# Side-chain replacements in a minibinder against a tRNA methyltransferase

The target is tRNA (guanine-N(7)-)-methyltransferase from Myxococcia, an enzyme that methylates guanine in transfer RNA. The site addressed by an 84-residue helical minibinder consists mainly of helical surfaces and a proline-containing loop.

Target sequence: MIFSIEDDAPIVRDLLPDWRARFGEAGGRLELEIGCGHGGFALGFARAFPERALVGIEQRRKFAAELAAKGARHGLSNLLVLNGDARLLAPRLFAAGSLAAIHVHFPDPWWKRRHHRRRLVDDRMSALLLGLLAPGGVLDFRTDVERYAREAVVRLEEVGFRNAAGPGRFAEAAPDEIPSTRERRYLASGEPVWRLRLVKA

Starting binder sequence: GNKEFEKFIKKMEEALKALKDIVKDNPKLKRMYDIVKRQFDLFKEMFAKYKAKGGKDKDEAADLADLAENVASLLIQLIKAILK

In silico complex, binder last:
């Protein structure tokens, strides 16, 4: 629990973490990963960009604990891994308009679960993601399921994201893009990945 | 094992040497190259420590294998970008 001011005045406004205290200079550019999995992206990001800070939120406790342990073992001070539901945690952790980027890689699509209520990206989630991003901030969305990508691009544009590739279009991989764990297999096999690179105007 | 990691190092050193001049005048390709090299240098450092401890720790071996896969994936992305 972190107070937002340095004096004794008890301004209690959702006790947002002091990200500069946590990350030092890297905390000046804060990014979020939702659904870290085994952590291929999170670890690769933190190693490649020590000047950028990443908070990862992973719902499965075992995966979050294992990733946090790997980060600590290798001294990745620009990586923080939290266990929980990003829909509940992110609005409590981050001020509106404060994130430079949000990464959502290979979220579970609704048909794999037999139940539509388990989709990660819906209207409420889409609005939350847009609200957390700074102006010019980027949503980096990747999936191996074309139908989910086509549904997501429409929903995210309707909420107000600008598509850097043009309306309804998928993005090419960026030059400095870090692959996630699942993506490594697809790079080797040549199987497609659908990418959305969406911007908060 | 250790032999696979050593083979990986040799292959990566050869690849990065061959690509250095190819990317030097393209800022985007140079940035991708630098990311690959940084992660590869980290792999070499981790592998040296792993060998110095006896080369048997299963968690460290798994971490090395994961990092090698990440480095290889980054190299594939660079090569695809060069061929475009």
């Amino acid at each position: 629990m972190i107070f937002s001011i340095e004096d004794d005045a008890p301004i209690v406004r959702d006790l947002l973490p002091d990200w500069r205290a946590r990350f030092g200079e890297a905390g000046g550019r804060l990014e979020l990963e939702i659904g870290c999995g085994h952590g291929g992206f999170a670890l690769g990001f933190a190693r490649a960009f020590p000047e950028r800070a990443l908070v990862g939120i992973e719902q499965r406790r075992k995966f979050a604990a294992e990733l946090a342990a790997k980060g600590a073992r290798h001294g990745l001070s620009n990586l923080l891994v939290l266990n929980g539901d990003a829909r509940l945690l992110a609005p409590r952790l981050f001020a509106a308009g404060s994130l430079a980027a949000i990464h959502v890689h290979f979220p579970d699509p609704w048909w794999k679960r037999r139940h539509h209520r388990r989709r990660l990206v819906d209207d409420r989630m889409s609005a939350l993601l847009l609200g957390l991003l700074a102006p010019g901030g980027v949503l980096d969305f990747r999936t191996d399921v074309e139908r989910y990508a086509r549904e997501a691009v429409v929903r995210l544009e309707e909420v107000g994201f600008r598509n850097a590739a043009g309306p309804g279009r998928f993005a090419e991989a960026a030059p400095d893009e870090i692959p996630s764990t699942r993506e490594r297999r697809y790079l080797a096999s040549g199987e497609p990945v659908w990418r959305l690179r969406l911007v908060k105007a | 094992g250790n032999k696979e990691f050593e083979k990986f190092i040799k292959k990566m050193e050869e690849a990065l040497k061959a690509l250095k001049d190819i990317v030097k005048d393209n800022p985007k390709l140079k940035r991708m190259y630098d990311i690959v090299k940084r992660q590869f240098d980290l792999f070499k450092e981790m592998f040296a420590k792993y060998k110095a401890k006896g080369g048997k720790d299963k968690d460290e071996a798994a971490d090395l294998a994961d990092l090698a896969e990440n480095v290889a994936s980054l190299l594939i992305q660079l090569i695809k970008a060069i061929l475009k």

At the start, binder helix 2 lies against target R47, A48 and F49 and the target loop at P175 and D176. Binder helix 3 runs from target R73 and H74 to target P179, R184 and L187.

All structures and effects on binding reported here come from computation, not experiment. Each design is made from, and compared with, the best one so far, called the working design.

## S73T

S73, in binder helix 3, rests against target P179 and R184. With threonine here, the binder is predicted to bind worse, and serine stays. The model cannot place the variant reliably, but a branched side chain may fit this close contact poorly.

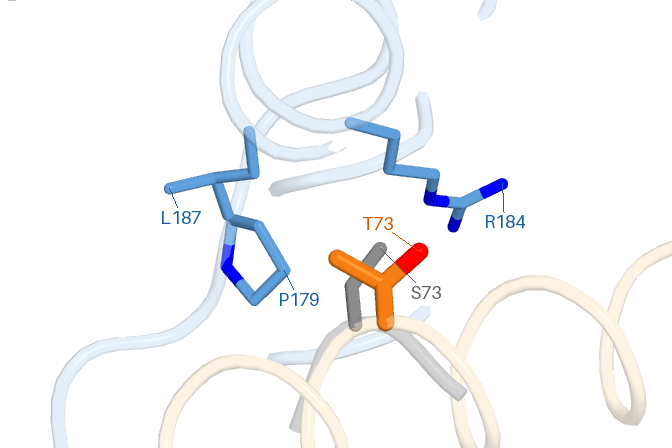
S73T is shown with the old side chain in gray, the new one in orange and target P179, R184 and L187 in blue. The close-ups each come from a single predicted structure, whose polar contacts are dashed; the description keeps to bonds found in a majority of the models.

## K28L

In binder helix 2, K28 touches target P175. Its replacement by leucine leaves predicted binding essentially unchanged and is not carried forward. Leucine meets the same proline, suggesting that either hydrocarbon chain serves, while binder D66 loses a backbone hydrogen bond with target R184.

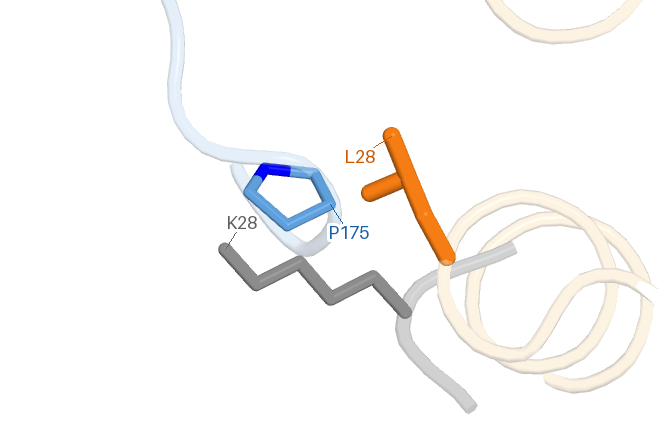
K28L is shown beside target P175.

## R38E+N70E

R38 in binder helix 2 hydrogen-bonds to the backbone of target A48, and N70 in helix 3 lies against target R184. The predicted effect of making both glutamate is strongly negative, and the pair is dropped. No dependable pose emerges. Losing the arginine's hydrogen bond or partly burying a charge at binder position 70 could be responsible, but the two cannot be separated.

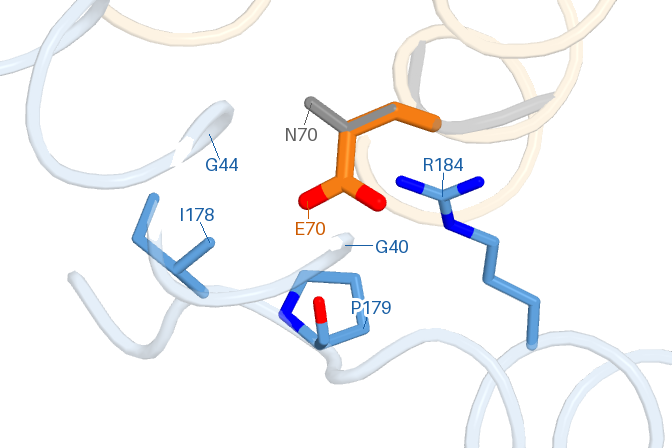
N70E, laid onto the earlier design's pose, is shown with target G44, I178, P179 and R184.

## E69D+Q77W

Both positions lie in binder helix 3: E69 grazes target R184, while Q77 hydrogen-bonds to the backbone of target E177 and contacts target L187. This design is predicted to bind much worse and is set aside. Its placement is uncertain. Tryptophan may be too bulky beside the target loop, although the shorter acid could also contribute.

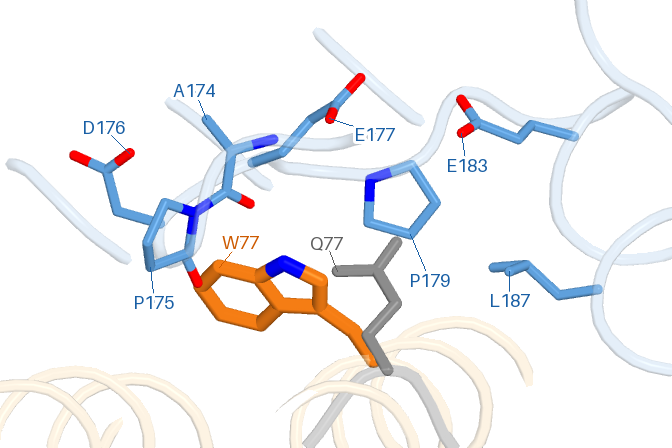
Q77W, laid onto the earlier design's pose, is shown with target E177, P179, E183 and L187.

## I35Y

I35, in binder helix 2, sits against target F49 and D176. Tyrosine has a large negative predicted effect and is not adopted. There is no trustworthy pose to inspect; one possibility is that its hydroxyl enters a largely nonpolar recess without finding a hydrogen-bond partner.

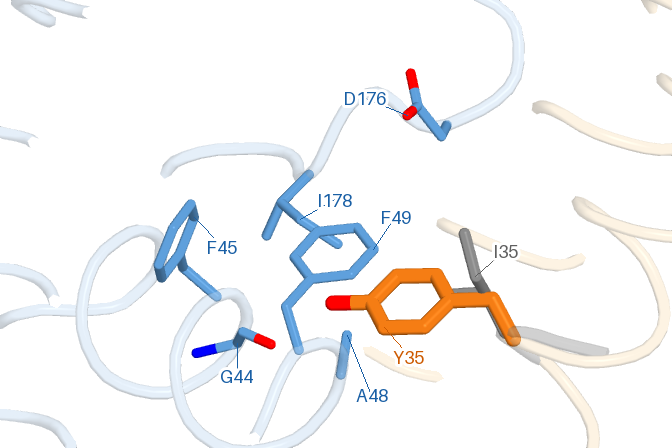
I35Y, laid onto the earlier design's pose, is shown among target F45, A48, F49, D176 and I178.

## Q39F

Q39 in binder helix 2 hydrogen-bonds to the backbone of target G44 and leans on target R47. The phenylalanine design is predicted to bind worse, so glutamine remains. The new contacts are uncertain, but a rigid ring may not fit as near the target backbone as a flexible amide does.

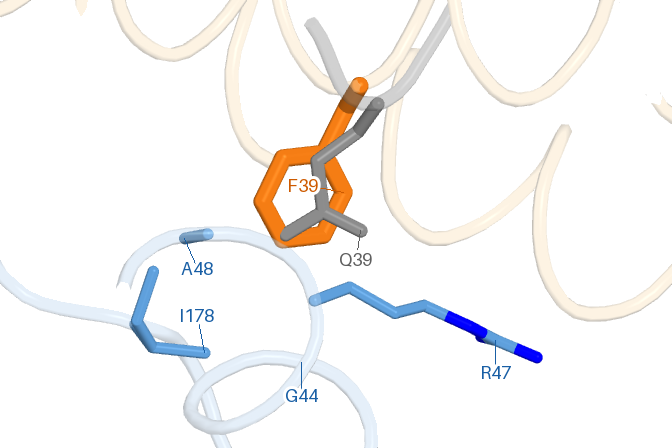
Q39F is shown with target G44, R47, A48 and I178.

## D63G

D63, in binder helix 3, forms a salt bridge with target R73 and both hydrogen-bonds to and rests against target H74. For glycine, the predicted effect is strongly negative, and aspartate is retained. The variant has no reliable pose. Glycine cannot supply these side-chain interactions and also tends to loosen helices, either of which could explain the loss.

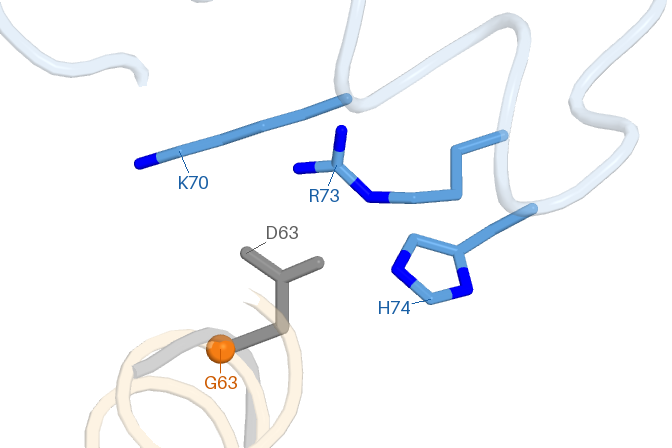
D63G, laid onto the earlier design's pose, is shown with target K70, R73 and H74.

## L74Y

L74 in binder helix 3 makes a nonpolar contact with target P179. With tyrosine, the design is predicted to bind far worse and is discarded. The model settles on no clear arrangement; the longer, more polar side chain may crowd the target loop.

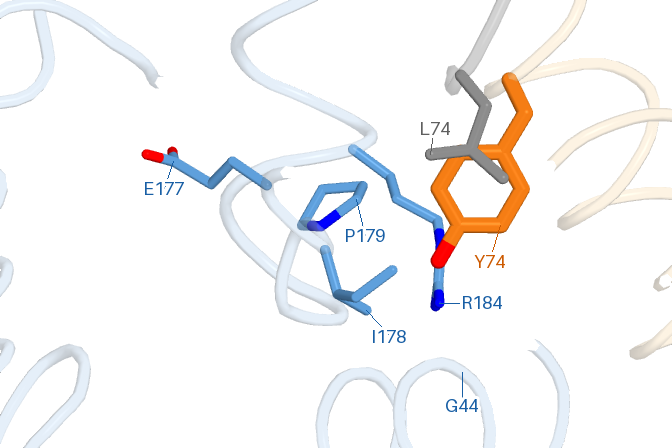
L74Y is shown with target G44, E177, I178, P179 and R184.

## L67F

L67, in binder helix 3, lies against target R47. Phenylalanine has a positive predicted effect, and this becomes the working design.

The ring keeps the contact with target R47. Binder Q39 gains a hydrogen bond to that arginine, while binder D66 loses its backbone hydrogen bond with target R184. An aromatic face suits arginine's flat, charged group and may help hold it where the glutamine can reach it.

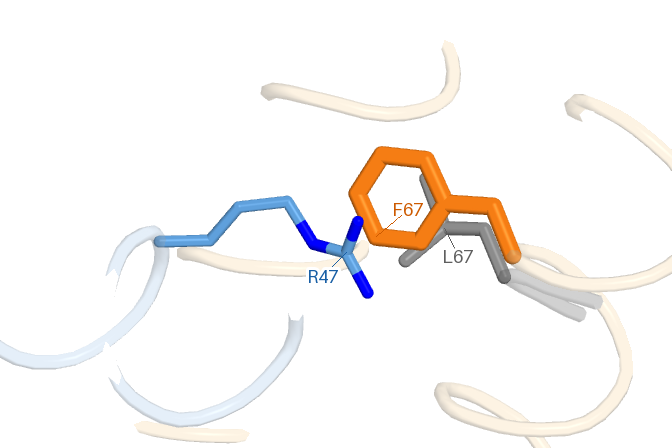
L67F is shown beside target R47.

## E69R

E69 in binder helix 3 makes only marginal contact with target R184. The arginine design is predicted to bind much worse, and glutamate stays. The new side chain also just brushes target R184, so packing does not explain the result. Charge plausibly does, since an attraction to the target arginine becomes a repulsion.

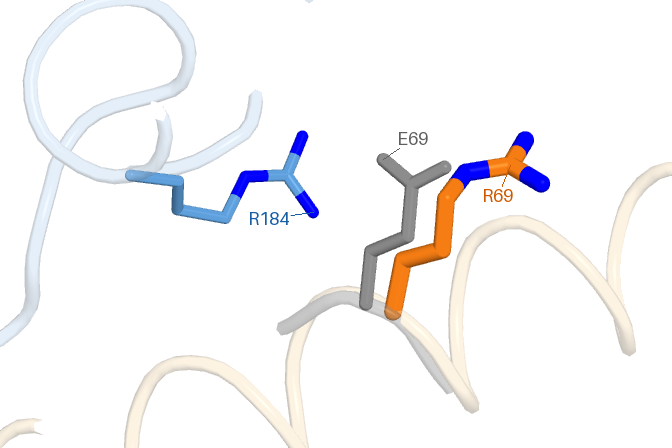
E69R is shown beside target R184.

## K80V

In the working design, K80 of binder helix 3 hydrogen-bonds to the backbone of target L187. The predicted effect of valine is strongly negative, and it is not kept. Although the pose is unresolved, valine has neither lysine's reach nor its side-chain donor, so loss of that bond is a likely cause.

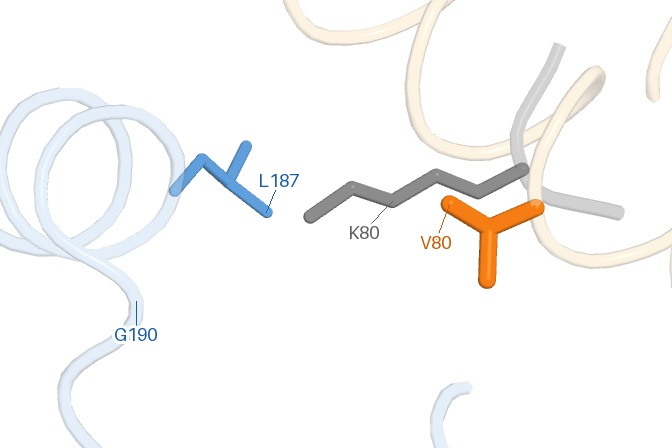
K80V is shown with target L187 and G190.

## L42K

L42, in binder helix 2, contacts target R47. With lysine in its place, the binder is predicted to bind worse, and the working design stands. Lysine finds no lasting contact, binder R38 loses contact with target P50, and binder Q39 loses its hydrogen bond to target R47. The loss of leucine's packing probably matters, perhaps compounded by a positive charge near the arginine.

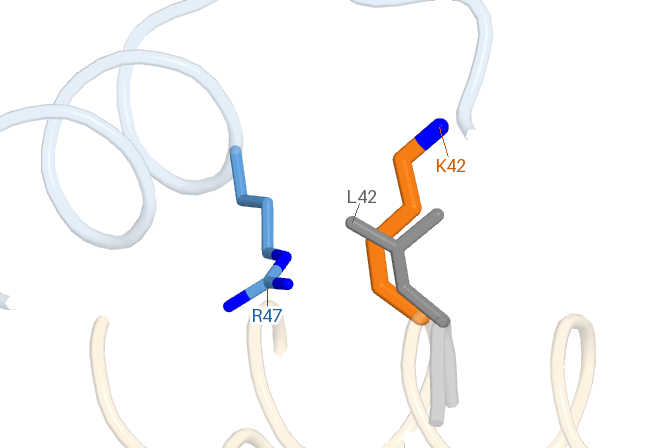
L42K is shown beside target R47.

## K80L

Leucine now replaces binder K80, the helix 3 residue that bonds to the backbone of target L187. This design is predicted to bind far worse and is dropped. It cannot be placed with confidence. Leucine suits helices better than valine yet fares similarly, which points to the missing amino group as the shared problem.

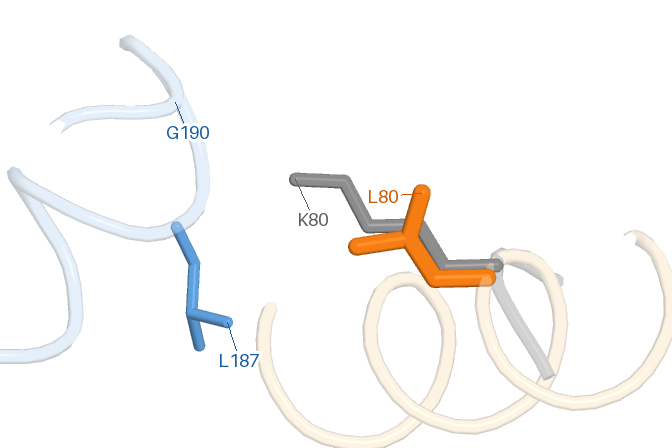
K80L is shown with target L187 and G190.

## L42P

Proline replaces L42, which rests on target R47 from binder helix 2. The predicted effect is negative, so leucine remains.

Proline makes no persistent target contact. Binder R38 trades its contact with target P50 for a hydrogen bond to the backbone of target A48 and a salt bridge with target E51, and binder Q39 settles against target G44. These gains apparently do not offset the lost leucine packing, and proline may also distort the helix.

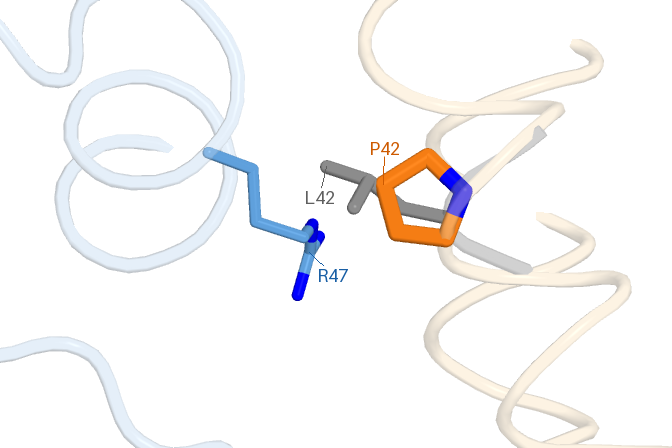
L42P is shown beside target R47.

## N70A

In the working design, N70 of binder helix 3 only skims target G44, R47, P179 and R184. The alanine design is predicted to bind better and becomes the working design, now carrying L67F+N70A.

Alanine lightly touches target R47 and R184, so no new contact explains the gain. It favors helix formation and may avoid the cost of partly burying a polar group that has no good partner.

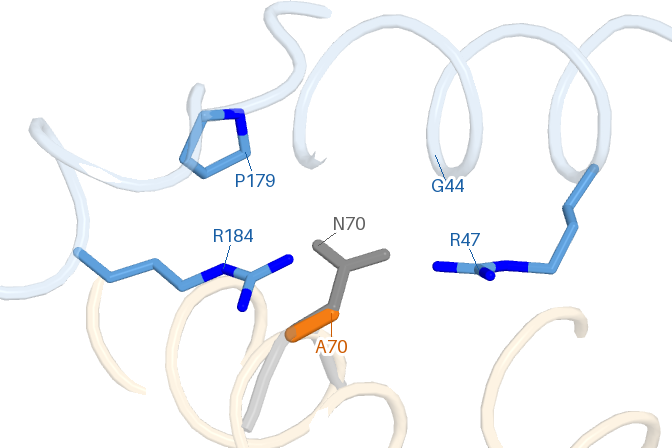
N70A is shown with target G44, R47, P179 and R184.

## K7E+I35F

K7, in binder helix 1, has no stable contact with the target, while I35 in helix 2 now rests on target D176. Together the replacements have a large positive predicted effect, and both enter the working design.

Binder E7 remains out of steady contact, whereas F35 nestles against target A48, F49, D176 and I178. Binder Q39 gives up its hydrogen bonds to target G44 and R47 and lies against target A48, and binder D59 comes into contact with target R73.

Fuller packing by the ring is the likelier source of the gain, but neither replacement is tested alone, and the charge reversal may contribute. The contrast with I35Y is consistent with a recess that accepts a ring but not its hydroxyl, though those designs also differ elsewhere.

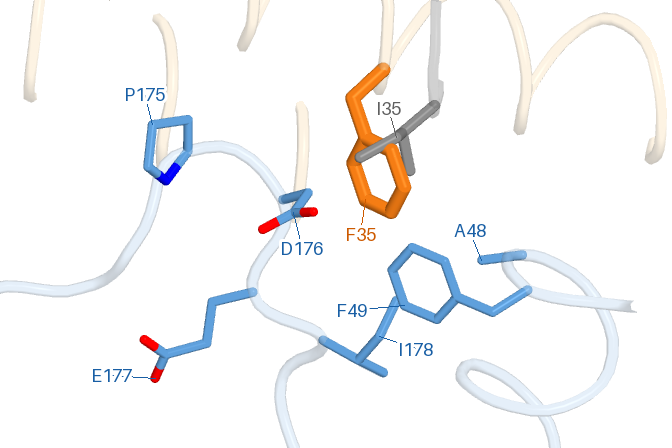
I35F is shown among target A48, F49, D176 and I178.

## K84H

K84, in the binder's C-terminal loop, forms a salt bridge with target E172 at the start but has no regular partner in the working design. The predicted effect of histidine is about neutral, and lysine is kept. Histidine likewise makes no lasting contact, which probably explains the indifference.

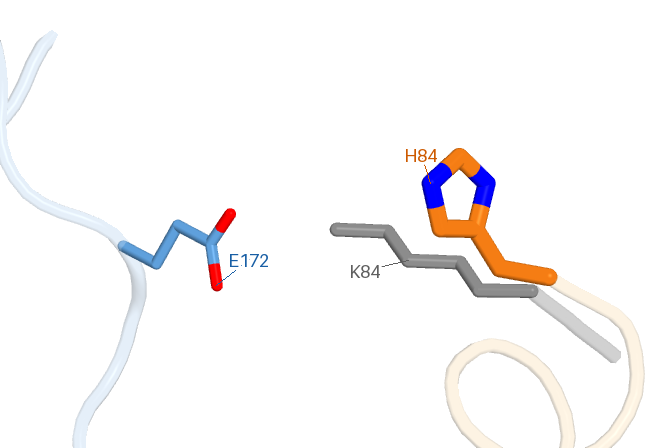
K84H is shown with target E172.

## K7E+I35F+L67F+N70A

The best design overall carries K7E+I35F+L67F+N70A. It is predicted to bind far better than the starting binder, and its interface is modelled with confidence.

Final binder sequence: GNKEFEEFIKKMEEALKALKDIVKDNPKLKRMYDFVKRQFDLFKEMFAKYKAKGGKDKDEAADLADFAEAVASLLIQLIKAILK

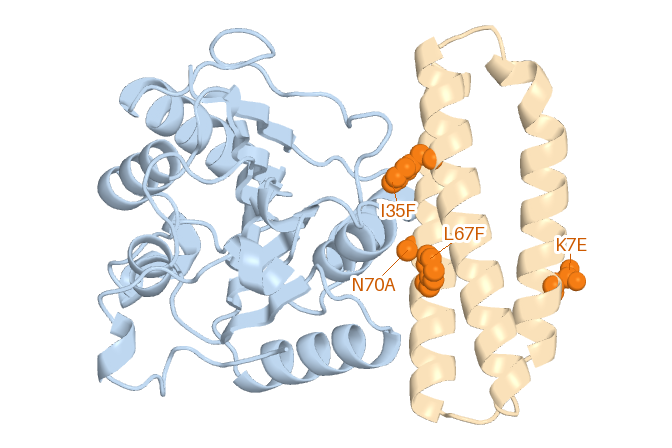
The whole final complex is shown with the target in pale blue, the binder in pale orange and the side chains that differ from the start as orange spheres.

## What the target wants from a binder

The predictions favor a nonpolar center formed by binder helices 2 and 3. They favor phenylalanine at binder position 35, between target A48, F49, D176 and I178, although it is only tested together with K7E. Target R47 is best served by phenylalanine at binder position 67 and leucine at 42, and target P179 by leucine at 74. Small side chains are preferred nearby, with alanine at binder position 70 and serine at 73.

Around this center, the predictions favor matched polar groups. Binder D63 pairs with target R73 and H74, binder D66 and E69 form salt bridges with target R184 in the final model, and binder K80 reaches the backbone of target L187. Binder positions 28 and 84 tolerate the replacements tried.

In the binder, the predictions argue against tyrosine at 35 or 74, phenylalanine at 39, lysine or proline at 42, glycine at 63, arginine at 69, threonine at 73 and aliphatic residues at 80. R38E+N70E and E69D+Q77W are disfavored as pairs. Added bulk is thus expected to help only where the target has room for it and the surrounding charged partners are preserved.